# Side-chain swaps in a nanobody against a bacterial DUF6429 protein

The target, a bacterial DUF6429 domain-containing protein or one domain of it: MPIDAAVLALLRLTLHDGRRAWKGFDWDIMDRLHRKGWITDPVGKAKSFAFTDEGLERSEQLLQQLFGKGDEPET

The starting nanobody (VHH): QWQLVESGGGLVQAGGSLRLSCTASGFTVSDFYNGWYRQTAGNEREWVAFIFRDGRTGYADSVEGRFTISRDNAKNTVYLQMNSLKPEDTAVYYCAAIRLDYRYPRMYAYWGQGTPVTVSS

Backbone model:
């Protein structure tokens, strides 16, 4: 799996307020996700960004792919 | 064998503080991304805070400046210090440990059973 897809899936784990997520990864990765049309412009002082509609859909799909059948516990 | 157990929840008045604990058994907590989530009745579970393996932390906008996540590797425990609590913080709080394995790839997640927090006015 490409790094950008893995990071997009990790960002989905920080989803809050409908479509916002934590701006916590290296600038290079965040900029690439923006240029791919998955997140809003990460430049600025805000500590969060928004997923685009495509980003919301893609991040959900990537999480489902990554959390396939395995040993993960349910609570 | 592999467990996360939360504790420290309860009833507190608005403006008060609580410290939640999440102790892992069967695995080393610092090998994972660690997080806290919360859930109110009828709603989806909401992200609250993460701590990365390298110690970087992130917070949901609504708790930034009031909550602090930390980790004590010697006790295999993750904490959530909650200050300036508001009635809106009332929820069941869950801890999670999440690992990305690049080889397959696959994510693995362990969840605790939850600890209820009630903030009264």
């Amino acid at each position: 799996m490409p790094i950008d897809a893995a990071v997009l899936a990790l960002l989905r784990l920080t989803l809050h307020d409908g479509r916002r997520a934590w701006k916590g990864f290296d600038w290079d990765i965040m900029d690439r996700l923006h240029r791919k049309g998955w997140i809003t412009d990460p430049v600025g002082k805000a500590k969060s960004f928004a997923f685009t509609d495509e980003g919301l859909e893609r991040s959900e799909q990537l999480l489902q792919q990554l959390f396939g059948k395995g040993d993960e516990p349910e609570t | 064998q592999w467990q996360l157990v939360e504790s420290g929840g309860g009833l507190v008045q608005a403006g008060g503080s609580l410290r939640l604990s999440c102790t892992a058994s069967g695995f080393t907590v610092s090998d994972f991304y660690n997080g806290w989530y919360r859930q109110t009745a009828g709603n989806e579970r909401e992200w609250v805070a993460f701590i990365f393996r390298d110690g970087r932390t992130g917070y949901a906008d609504s708790v930034e400046g009031r909550f602090t996540i930390s980790r004590d590797n010697a006790k295999n425990t993750v904490y959530l210090q909650m200050n300036s609590l508001k009635p809106e913080d009332t929820a069941v709080y869950y801890c999670a440990a999440i690992r990305l394995d690049y080889r397959y790839p696959r994510m693995y997640a362990y969840w605790g059973q939850g600890t209820p927090v009630t903030v009264s006015s």

Residues are numbered sequentially along each chain, not by an antibody scheme. All structures and outcomes here come from computational assessment of the interface, and none from experiment.

One part of the site is a largely hydrophobic, helical surface that includes target L10, L13, L63, L66 and F67, covered mainly by the binder's CDR3. Beside it, the binder's CDR2 and framework meet target H16, W22 and F25. Binder D61 and E64 add salt bridges to target R20 and K47, respectively.

Each variant is built on and compared with the reference, the best design up to that point.

## N34→L

Swapping N34→L in CDR1 leaves computed binding about the same, and the starting design remains the reference. Neither asparagine nor leucine makes steady contact with the target, which probably explains the indifference to polarity.

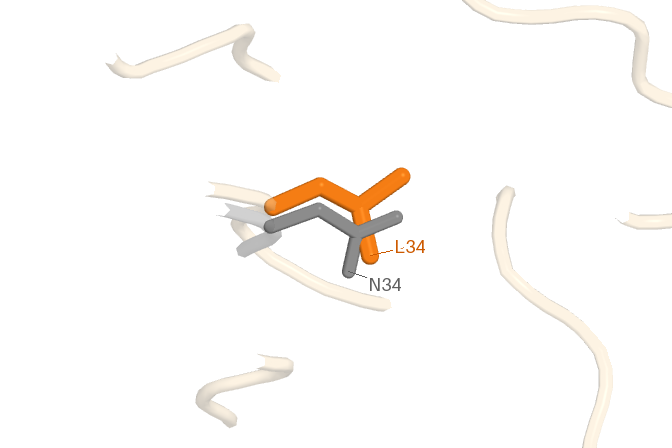
N34→L with no target residue near enough to draw; close-ups show the old side chain in gray, the new in orange and any target residues in blue. Only one of the repeated predictions is pictured each time, with dashes for its possible hydrogen bonds; the text goes by what most predictions agree on, which may be fewer bonds.

## I98→M

The CDR3 swap I98→M ranks about level with the reference and is not kept. Methionine rests against target L13 as isoleucine does, so either hydrophobic chain seems to serve. Binder M107 loses contact with target A9, L10 and L13 without an evident net cost.

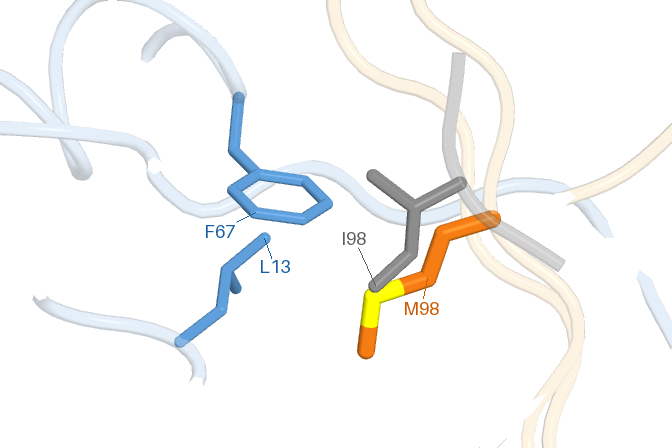
I98→M beside target L13 and F67.

## P105→Y/A109→L

The variant P105→Y/A109→L scores below the reference and is set aside. In the reference CDR3, P105 lies against target M1 and L66, and A109 against target F67. The variant cannot be placed reliably on the target, so its contacts are unknown. Both swaps add bulk and one removes proline's backbone constraint, but their effects cannot be separated here.

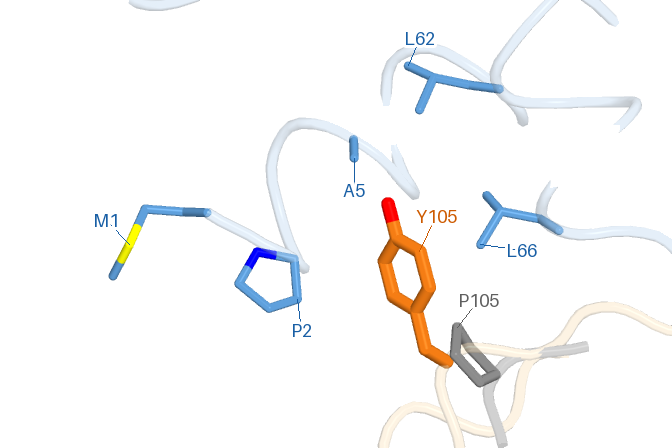
P105→Y with target M1, P2, A5, L62 and L66.

## F50→M

With F50→M in CDR2, computed binding goes up, and this variant becomes the reference. Phenylalanine packs against target L13 and T14, whereas methionine only grazes them. Less contact does not itself explain a gain, although a slimmer, flexible chain may let the surrounding interface settle more comfortably.

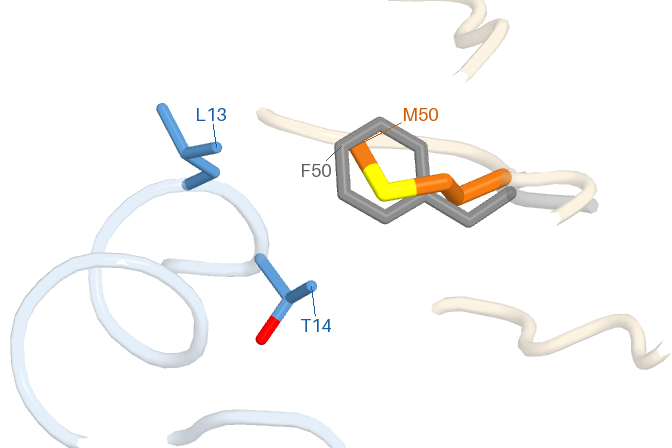
F50→M next to target L13 and T14.

## G58→M

The CDR2 swap G58→M ranks far lower and is dropped. Glycine sits at the edge of contact with target W22, and the methionine variant has no dependable modelled pose. A plausible reading is that this close approach leaves no room for a long side chain.

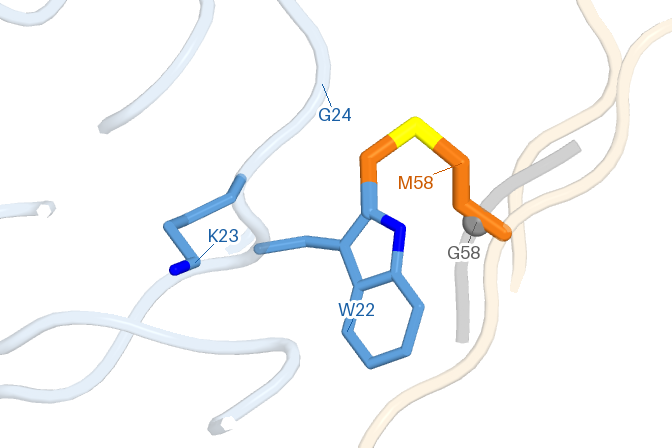
G58→M with target W22, K23 and G24.

## Y33→I/Y110→H

Together, Y33→I/Y110→H score above the reference, and both are carried forward. In CDR1, tyrosine 33 leans on target L10, while isoleucine hardly reaches it. CDR3 position 110 has no steady target contact with either side chain. Relief of crowding near target L10 is possible, but neither swap can be credited alone.

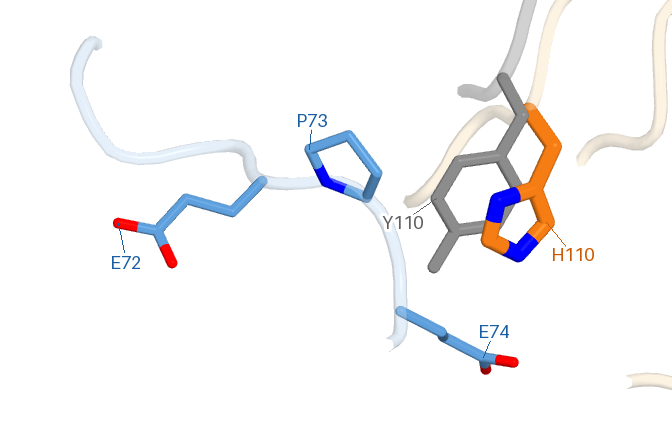
Y110→H near target E72, P73 and E74.

## R56→Y/M107→P

Computed binding goes down sharply with R56→Y/M107→P, so the reference stands. Binder R56, in CDR2, ordinarily hydrogen-bonds to the backbone of target G24. Binder M107, in CDR3, nestles among target A9, L10, L13, L63, L66 and F67 and makes a backbone-to-backbone hydrogen bond with L66.

No trustworthy pose emerges for the variant. Proline lacks both methionine's reach and a backbone NH, and tyrosine is unlikely to reproduce arginine's bonding geometry, so either swap could be responsible.

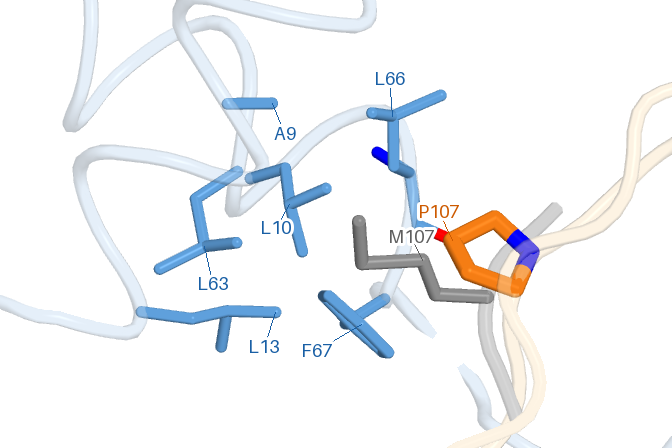
M107→P among target A9, L10, L13, L63, L66 and F67.

## F52→M

The ranking is essentially unchanged by F52→M in CDR2, and phenylalanine stays. Both side chains pack against target W22 and F25, suggesting that this aromatic patch accepts a hydrophobic partner without a ring. Binder M107 also loses its contact with target A9.

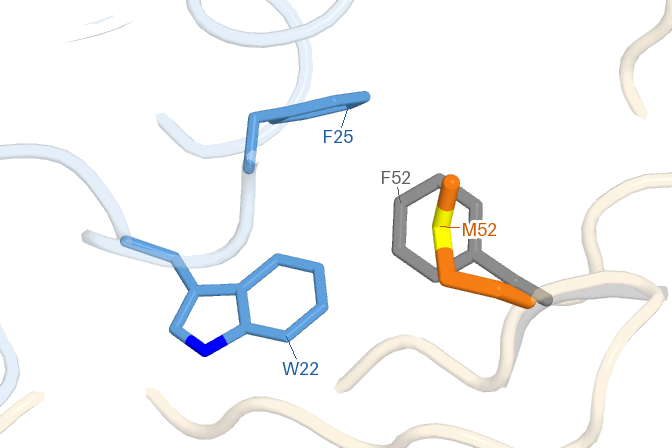
F52→M beside target W22 and F25.

## Y102→I/A109→W

The CDR3 pair Y102→I/A109→W scores far below the reference and is discarded. Isoleucine 102 gives up tyrosine's faint contact with target M1 and A6. Tryptophan 109 meets target L13 and K69 in place of alanine's partner, F67.

Elsewhere, binder F52, L100 and P105 lose contact with target F25, L66 and M1, respectively. Such scattered losses suggest that the large ring shifts the binder, though the pairing leaves the cause open.

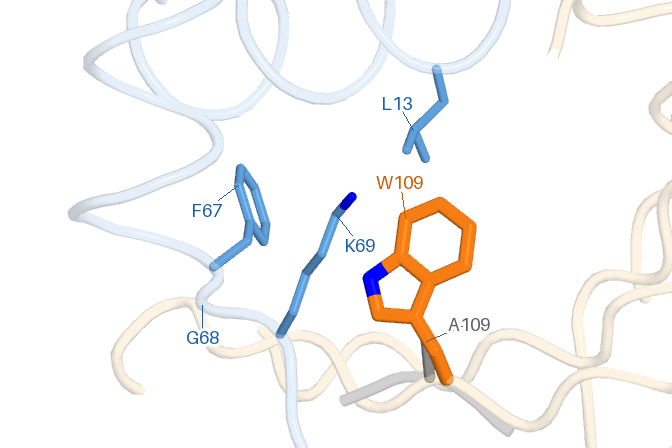
A109→W with target L13, F67, G68 and K69.

## R106→L

R106→L in CDR3 is expected to hurt binding and is not adopted. Arginine only brushes target L66 and G70. Leucine packs against target K69, while binder M107 loses target A9. Arginine may better suit the acidic stretch around target D71 and E72, although no salt bridge is seen.

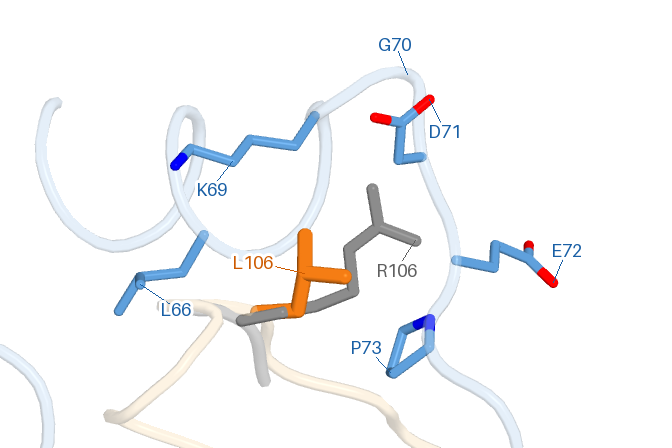
R106→L near target L66, K69, G70, D71 and E72.

## A109→P

On its own, A109→P ranks far lower, leaving the reference in place. Proline keeps the contact with target F67 and adds G70, and binder W47 gains target L13. However, binder P105 loses target L66, and binder M107 loses target A9. Proline's constrained backbone may distort CDR3 at a cost that the added contacts cannot repay.

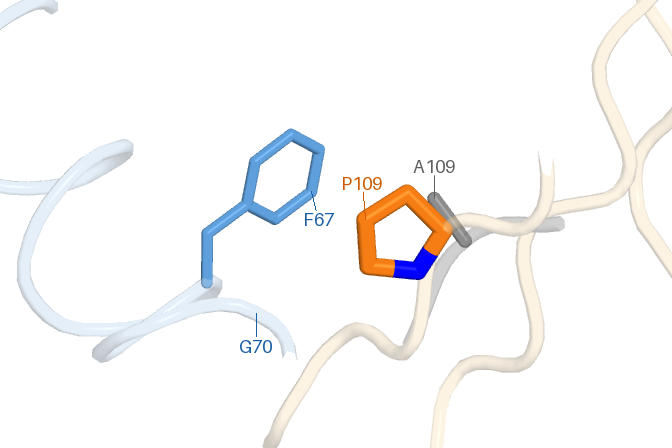
A109→P beside target F67 and G70.

## I33→H

The CDR1 swap I33→H ranks higher and gives the new reference. Histidine, like isoleucine, makes only glancing contact with target L10. Elsewhere, binder Y102 now packs against target M1, and binder M107 loses target A9. The local contacts do not explain the gain, which may arise indirectly through the seating of CDR3.

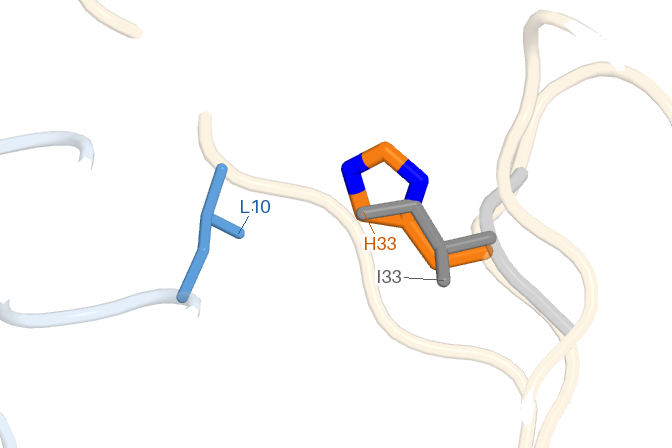
I33→H next to target L10.

## A109→L

With A109→L alone, computed binding goes down steeply, and alanine is retained. Leucine still meets target F67, but binder Y102 loses its packing against target M1 and A6. Leucine is chemically suited to a phenylalanine neighbour, so size is the likelier problem. This swap may also have contributed to the loss with P105→Y/A109→L.

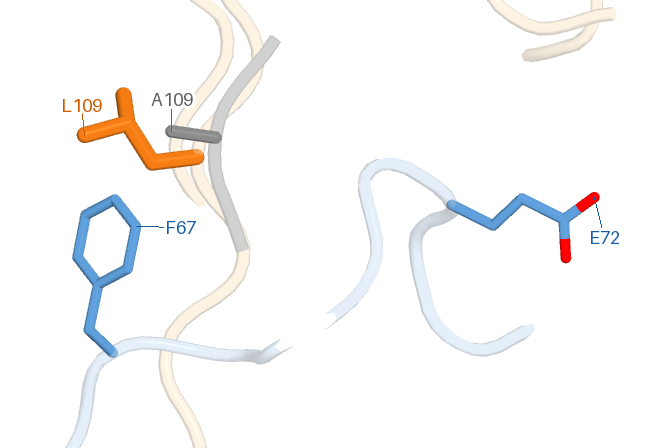
A109→L with target F67 and E72.

## G58→R

G58→R scores far below the reference and is not kept. Glycine lightly touches target W22, while the arginine variant cannot be positioned with confidence. Charged arginine and neutral methionine fare alike, which points to limited space or a backbone shape that needs glycine.

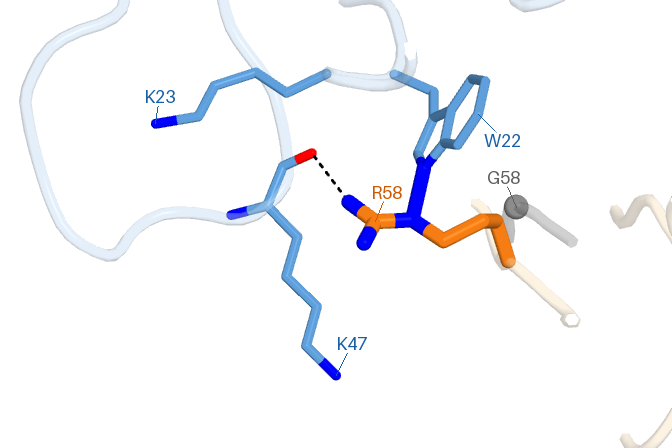
G58→R with target W22, K23 and K47.

## A109→N

A109→N is expected to hurt binding greatly, and the reference is unchanged. Asparagine maintains contact with target F67, and binder L100 gains target L10, so lost contacts do not explain the drop. Every replacement tried at binder position 109 is larger than alanine, and a tight space is consistent with all of them.

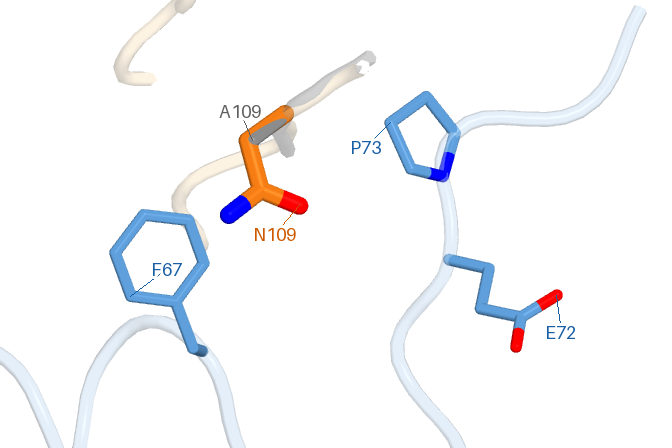
A109→N near target F67, E72 and P73.

## Y102→F

Computed binding holds about steady with Y102→F, so tyrosine remains. Either ring lies against target M1 and A6, suggesting that the hydroxyl contributes little.

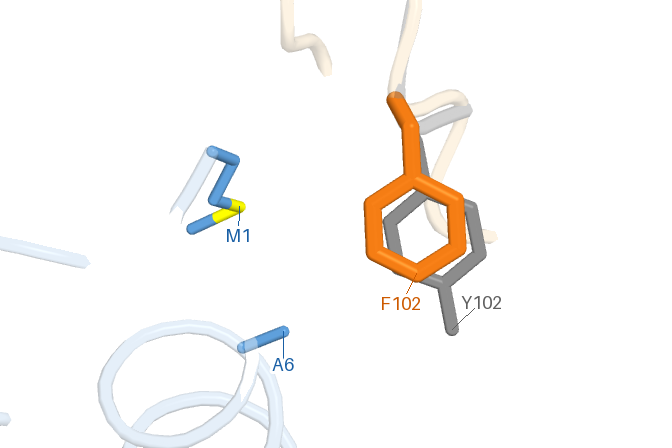
Y102→F beside target M1 and A6.

## Y33→H/F50→M/Y110→H

The best design overall carries Y33→H/F50→M/Y110→H, with position 33 reached by way of isoleucine. It ranks far higher than the start, and its predicted interface is moderately confident.

Its sequence: QWQLVESGGGLVQAGGSLRLSCTASGFTVSDFHNGWYRQTAGNEREWVAMIFRDGRTGYADSVEGRFTISRDNAKNTVYLQMNSLKPEDTAVYYCAAIRLDYRYPRMYAHWGQGTPVTVSS

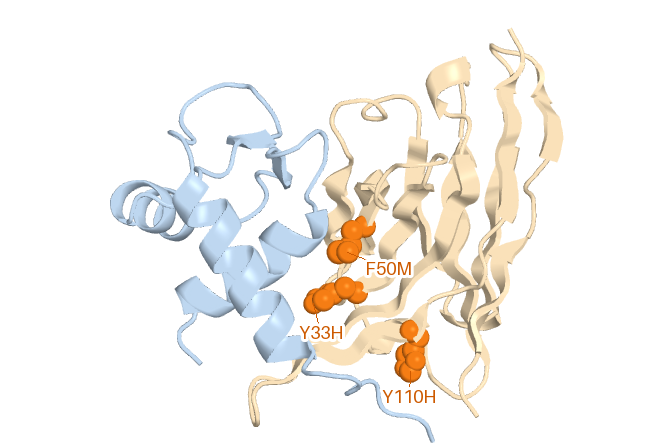
The whole final complex, with the target pale blue, the binder pale orange and side chains that differ from the start as orange spheres.

## What the predictions favor against this target

The predictions favor a hydrophobic CDR3 across the target's helices. Binder M107 reaches target L13, L63, L66 and F67 and bonds to the L66 backbone. Binder I98 covers target L13, while binder L100, Y102 and P105 cover the patch formed by target M1, A6 and L66. Methionine serves about equally at 98, as does phenylalanine at 102. At 106, arginine is favored over leucine.

Alongside, binder W47 and F52 supply hydrophobic contact with target W22, and methionine is tolerated at 52. Binder Y37 and R56 hydrogen-bond to the target backbone, and binder D61 and E64 pair with target R20 and K47. These polar contacts persist from start to finish, but no variant tests them individually.

Extra bulk is generally not rewarded. The predictions prefer methionine to phenylalanine at binder position 50 and histidine to isoleucine at 33, all with little target contact in the preferred form. H110 is retained without evidence of a benefit of its own. The clearest things to avoid are long side chains in place of binder G58, anything larger than alanine at 109, and giving up R56 and M107 together for tyrosine and proline.